Student: The target is a HAD family hydrolase from Alphaproteobacteria: MTFQQLMSTKIPDPTELPAPVAEQLATLTLTHGKPLVIVDADEVLFYFMRGLERFLESRDLYFDWASYALHGNIRQRRDDAPVAAEILHPLLQRFFAEATEELEPVDGAAQALAELSRSSQVVVLSNVPMPARNARIRALARHGMAFPLIANTGPKGPAVVAMLKQTKGSAVFIDDIPHNHKSVAEMAPAVHRLHYIADTRLAALLGPAPDCHHRADTWPDMLTHIQTLLAQT

The starting design is a 79-residue minibinder: MRRRFSSSSSSSEEYEEAVREFERLMERFEEAARRSGASGREFLAEHSDELDEIKNLASELGDVYFVLVFVFVAELMKS

Here is the predicted structure of the unmutated complex.
Amino acid sequence: MTFQQLMSTKIPDPTELPAPVAEQLATLTLTHGKPLVIVDADEVLFYFMRGLERFLESRDLYFDWASYALHGNIRQRRDDAPVAAEILHPLLQRFFAEATEELEPVDGAAQALAELSRSSQVVVLSNVPMPARNARIRALARHGMAFPLIANTGPKGPAVVAMLKQTKGSAVFIDDIPHNHKSVAEMAPAVHRLHYIADTRLAALLGPAPDCHHRADTWPDMLTHIQTLLAQT
Amino acid sequence: MRRRFSSSSSSSEEYEEAVREFERLMERFEEAARRSGASGREFLAEHSDELDEIKNLASELGDVYFVLVFVFVAELMKS
């Protein structure tokens, strides 16, 4: 009974590189010794929460930023009732299918990455669902950010390690999720970890990630910080 | 090697099962937090392993699930 219950709750090893991620990484060509910029997409290059709220609004739903009940964050506008738990997953799948390509780009992101790409190699490392991978690629290209995309699953440390094995050089890691900073800190501590959250409401809820080296609040500031960092190496 | 809940091309059923498990774990965590006599900060510290499991699963499912966890944690920290 107890072991069988745990078997139904299979938690992946957070240090293991998933096979689909490894397959994508195998197609990636990185230059040995060239600085590597690893950058998240959602809430870093695209306004994810704005997109989600717009999608919910079109369905007479809204996101409740003050809900104490986890499944109560998405509610019906009509009566403020939370969406049923069994509805949440199909709703989010539909969101990714319909909105991923149309997300609004974060101010200054494309310009900053274009500047960094003059002397560094840029890879987008995103936990975008695989069915939405091609939509994310098209969105990046439309907004002048046509860098390689790795659609990751799980914590990002394993993918970062794999990329470092190719480059053997300096790297910066930009992400909004503190758990990814923790994963990278544990597995690749030499990588410079930079915290960025585009949505100001979400940013106000979180301080700098405990495992980050620096938190920037705009892309111009992030660009300046990275340029200073890379000049010192 | 055991099969994982990764987003591999092997199964959308595995993804669906992982979503149900995320919902179950979050429900249990939420209920425990509501019934705790501890402050939100104390509760989070005491249950950090369970929260890390939830965060790992959120990372397997997509960053939106992690945002849901974040908003919950932020609200709990205020209590």

How does it sit?

Tutor: Its third helix lays V64, L68, V71 and F72 against a largely hydrophobic target surface that includes F48, F63, Y68 and L70. The first helix runs past the target's L70 and H89, and the second meets its G154, H179 and K182. All structures and effects here come from computation, and none from experiment.

Student: The binder's V69, in the third helix, only grazes the target's L70. Is the V69L candidate predicted to be a stronger binder?

Tutor: No, it should bind about as well. Leucine reaches the target's M7, but the pose shifts and contacts with its H89, P155 and P12 drop away, perhaps cancelling the gain. Valine stays.

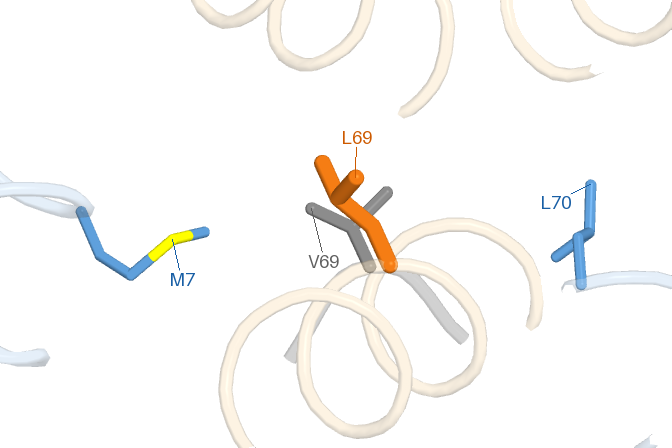
V69L beside the target's M7 and L70, with the old side chain gray, the new one orange and target residues blue. Only one of the repeated predictions is pictured each time, with dashes for its possible hydrogen bonds; the description keeps to bonds found in a majority of the models.

Student: The binder's S7 is in a loop, with no steady target contact. Does S7N leave predicted binding intact?

Tutor: Yes, essentially untouched. Asparagine finds no lasting partner either, as might be expected of one small polar residue replacing another. It isn't kept.

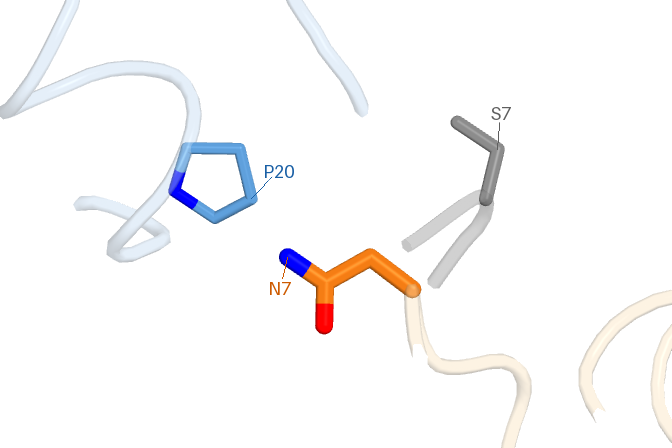
S7N near the target's P20, with the old binder laid onto the new pose.

Student: Y65, in the binder's third helix, rests on the target's L92. Predict the consequence of Y65G for target engagement.

Tutor: Probably much weaker engagement, and the candidate has no reliable pose. Glycine removes the ring and tends to destabilize helices, and either could explain it. Tyrosine stays.

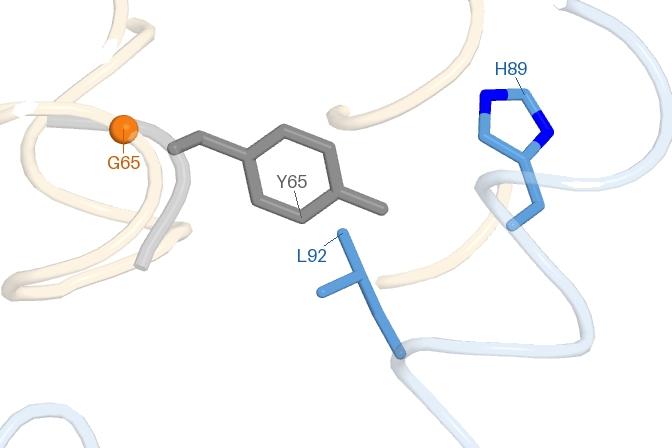
Y65G with the target's H89 and L92.

Student: On the same helix, V71 sits against the target's F63 and W65. Is V71Y harmful or helpful?

Tutor: Very harmful, the prediction suggests, so it is dropped. With no trustworthy pose there are no new contacts to read, but a spot that suits valine may lack room for tyrosine.

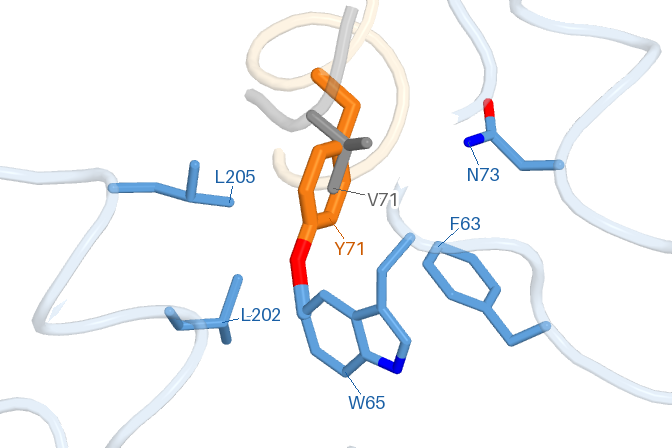
V71Y among the target's F63, W65, N73, L202 and L205.

Student: The binder's R3, in the opening loop, has no steady hold on the target. Rate R3Y as a modification to binding.

Tutor: Highly beneficial, by prediction, and it becomes the running best. Yet tyrosine has no steady contact either. Elsewhere, the binder's E23 gains hydrogen bonds to the target's H71 and H89, and the binder's Y65 replaces Y15 and E16 against that H89. How the loop mutation causes this, the contacts don't explain.

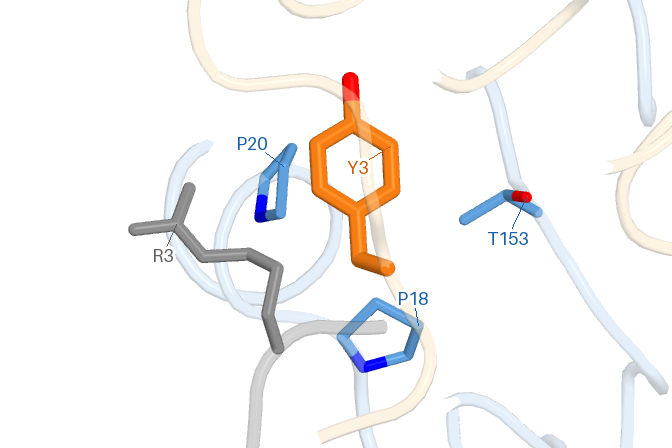
R3Y near the target's P18, P20 and T153, with the old binder laid onto the new pose.

Student: With Y3 in place, take M26, in the binder's first helix, which lies on the target's L70. Is M26V expected to be a stronger binder?

Tutor: No, a weaker one than the running best. Valine still touches L70, but being shorter and branched near the backbone, it may fit less snugly and suit the helix less. Methionine stays.

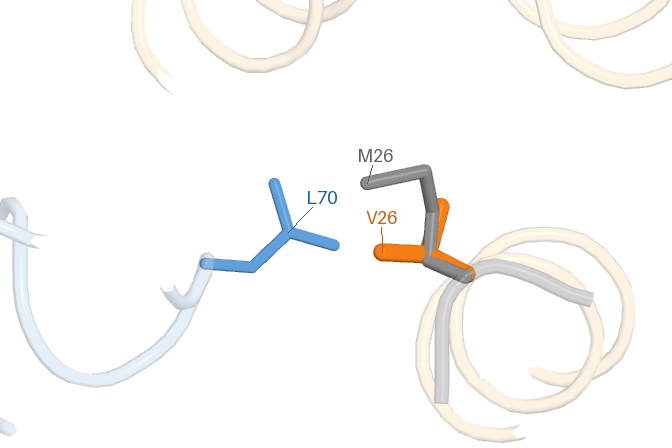
M26V beside the target's L70.

Student: In the running best, the first helix's Y15 leans on the target's Q93. Does Y15F leave binding intact?

Tutor: No, it is predicted to impair binding greatly, and is rejected. The ring moves to the target's H89, which loses its hydrogen bonds to the binder's E23 and Y65. The hydroxyl may be what holds the ring by Q93, clear of that network.

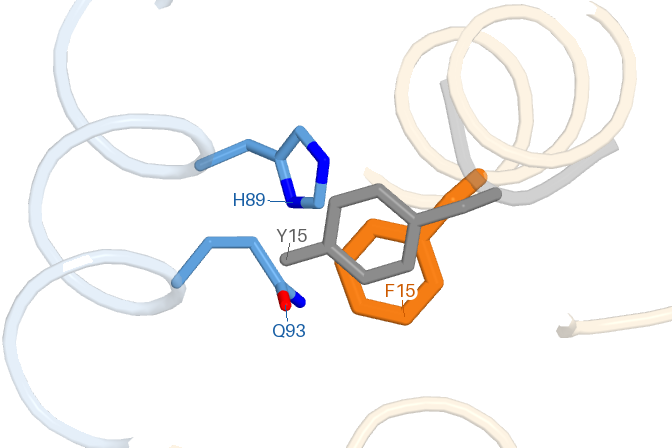
Y15F with the target's H89 and Q93.

Student: F66, in the binder's third helix, contacts the target's I177 and H179. What would you predict for engagement with F66Q?

Tutor: Probably stronger engagement, making this the running best. Glutamine keeps only I177, and the pose shifts: the binder's D63 settles against the target's D42, F48 and N127 and away from the like charge of D176. A flexible polar side chain may allow a seating that the ring blocked.

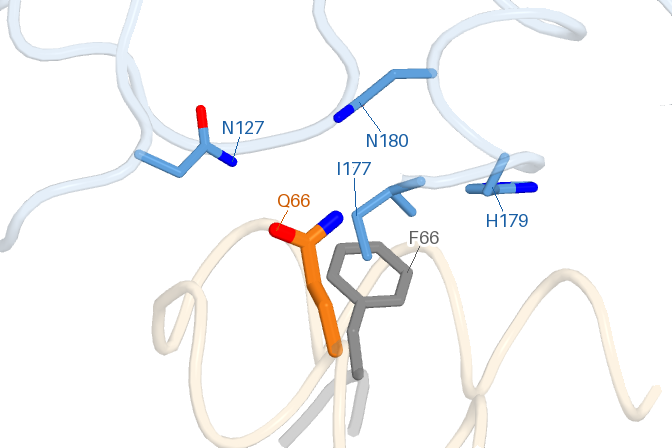
F66Q among the target's N127, I177, H179 and N180.

Student: The binder now carries Y3 and Q66. Its E17, in the first helix, has no regular target partner. Is E17D harmful or helpful?

Tutor: Neither, apparently, in the prediction. Aspartate keeps the charge and likewise touches nothing steadily, so it isn't adopted.

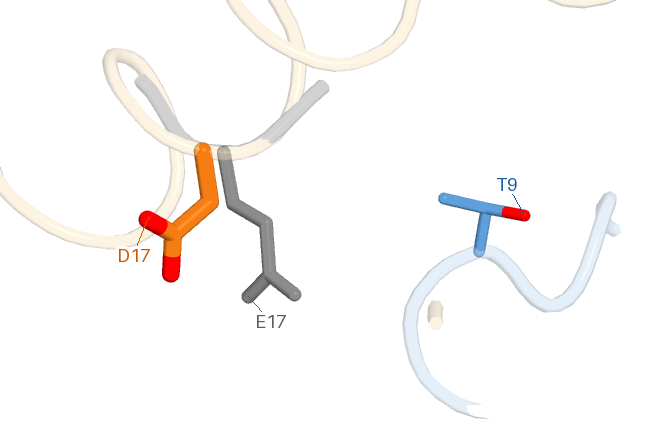
E17D near the target's T9.

Student: R24, on that helix, also lacks a steady contact. How would you rate R24E for binding?

Tutor: Neutral, most likely. Glutamate finds no partner, and although the binder's E17 gains a salt bridge to the target's K10, the predicted result holds level. The charge at 24 seems to matter little, and arginine stays.

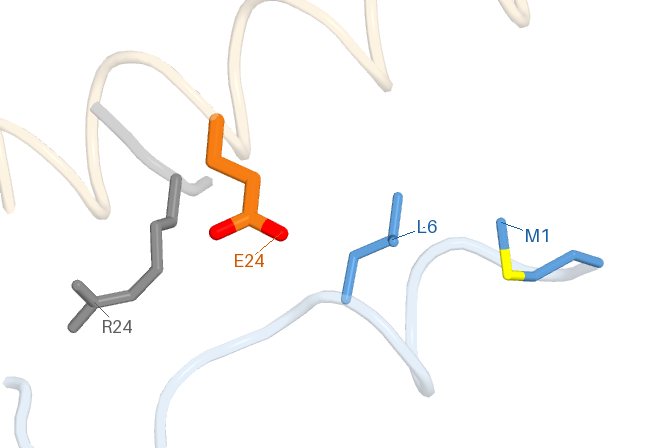
R24E near the target's M1 and L6.

Student: Back to the binder's Q66, resting on the target's I177. Is Q66Y predicted to be a stronger binder?

Tutor: No, a far weaker one. Tyrosine touches the target's I177, P178 and H179, even hydrogen bonding to the H179 backbone, but the binder's D63 loses the target's D42, F48 and N127. Both aromatic residues trail glutamine, which suggests that a ring here hinders seating nearby. Q66 stays.

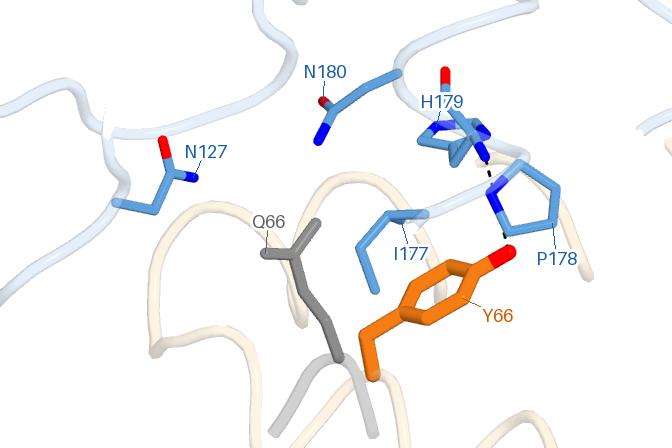
Q66Y among the target's N127, I177, P178, H179 and N180.

Student: S59, in the binder's second helix, makes backbone hydrogen bonds to the target's N127 and G154 and nestles against G154 and P155. Does S59L leave binding intact?

Tutor: No, it is expected to impair binding. Leucine keeps those bonds and also reaches the target's H179 and N180, but the first helix loses contacts with the target's Q93, H89 and L70. The bulk may tilt the binder, so serine remains.

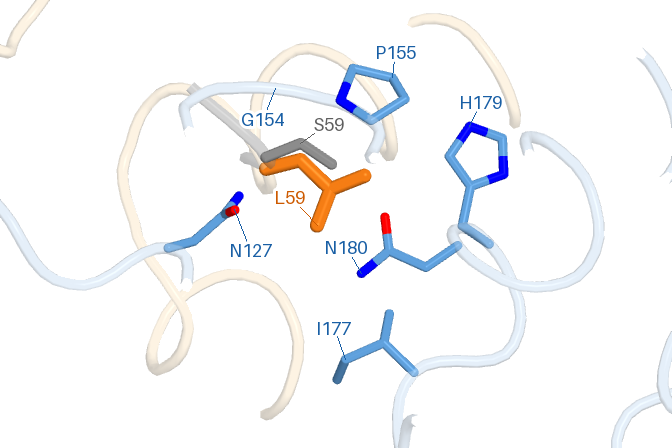
S59L with the target's N127, G154, P155, I177, H179 and N180.

Student: The binder's E21, in the first helix, makes no lasting target contact. Predict what E21F does to engagement.

Tutor: Probably no change. The ring gains a greasy patch at the target's L6, M7, K10 and I11, while contacts with its Q93, N127 and L70 backbone are lost. It looks like an even trade, and isn't carried forward.

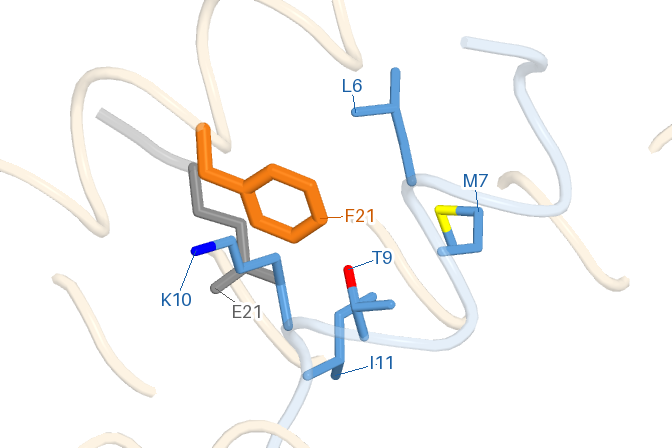
E21F beside the target's L6, M7, T9, K10 and I11.

Student: D52, in the binder's second helix, touches the target's H179 and forms a salt bridge with its K182. Is D52A harmful or helpful?

Tutor: Harmful, according to the prediction. Alanine hardly reaches either residue and cannot pair with lysine, and the pose shifts. The charge pair probably helps anchor this helix, so aspartate stays.

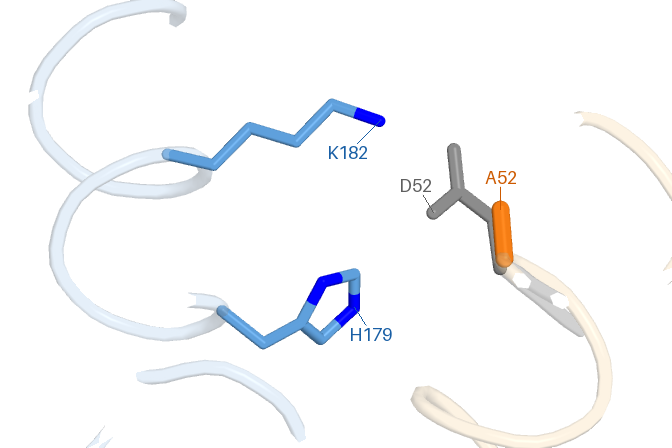
D52A with the target's H179 and K182.

Student: The binder's S59 still has its backbone bonds to the target's N127 and G154. Rate S59T as a modification to binding.

Tutor: Very harmful, most likely, and it is discarded. In the model, threonine still touches the target's G154 and P155, but both hydrogen bonds vanish and the pose moves. Leucine branches farther out and kept them, so branching next to the backbone may be especially costly in this tight spot.

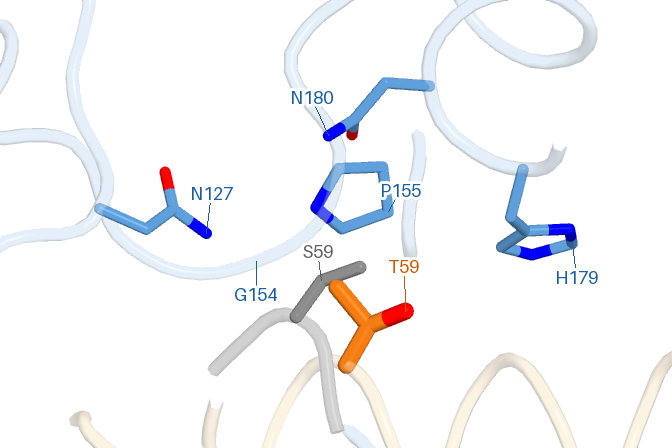
S59T with the target's N127, G154, P155, H179 and N180.

Student: D63, in the binder's third helix, lies against the target's D42, F48 and N127, close to the negative charges of D40 and D42. Is D63S a stronger binder?

Tutor: Yes, it is predicted to be stronger, and becomes the running best. Serine hydrogen bonds to the target's D42, and its backbone bonds to that of N127. Replacing a repelled carboxylate with a small hydrogen bond donor plausibly suits this acidic pocket.

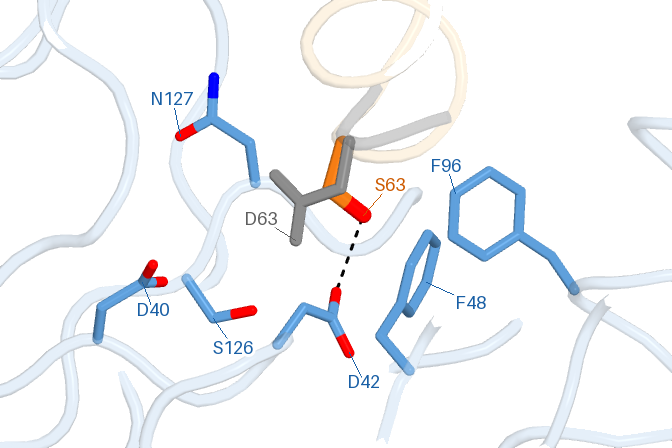
D63S among the target's D40, D42, F48, F96, S126 and N127.

Student: With S63 carried forward, the binder's E60, in the second helix, lies on the target's P12 and G154. Does E60L leave predicted binding intact?

Tutor: Yes, essentially untouched. Leucine meets the same residues, suggesting that this contact doesn't need the charge. Glutamate stays.

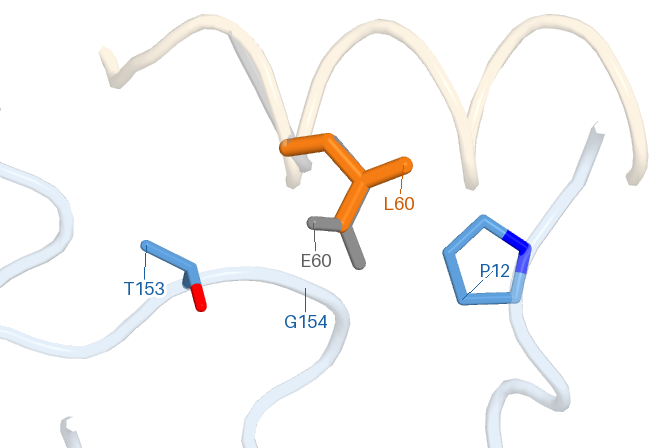
E60L with the target's P12, T153 and G154.

Student: Which design comes out best overall?

Tutor: The one carrying R3Y, F66Q and D63S. It has a confidently modelled interface and is predicted to bind far better than the start: MRYRFSSSSSSSEEYEEAVREFERLMERFEEAARRSGASGREFLAEHSDELDEIKNLASELGSVYQVLVFVFVAELMKS

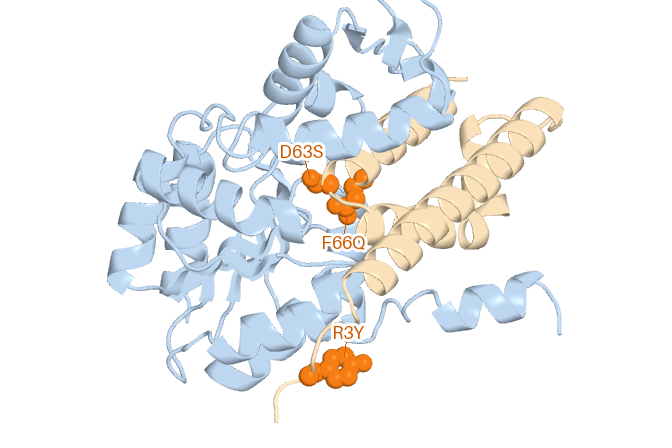
The whole final complex, with the target pale blue, the binder pale orange and the side chains that differ from the start as orange spheres.

Student: So what does this target want from a binder?

Tutor: The predictions favor a hydrophobic third helix, with V64, V67, L68, F70, V71 and F72 covering the target's F48, F63, Y68, L92 and L202, though of these only V71 was varied. They favor keeping Y65 and Y15 by the target's H89 and Q93, and M26 on its L70.

On the polar side, they favor serine at binder position 59 against the target's G154, a small neutral donor at 63 for its D42, glutamine at 66 by its I177, and an acid at 52 for its K182. Tyrosine at 3 is favored too, for reasons that remain unclear.

They argue against rings at 66 and 71, larger side chains at 59, negative charge at 63, and trimming residues 15, 26, 52 or 65. Extra contacts alone bring no predicted gain here when established ones are lost in exchange.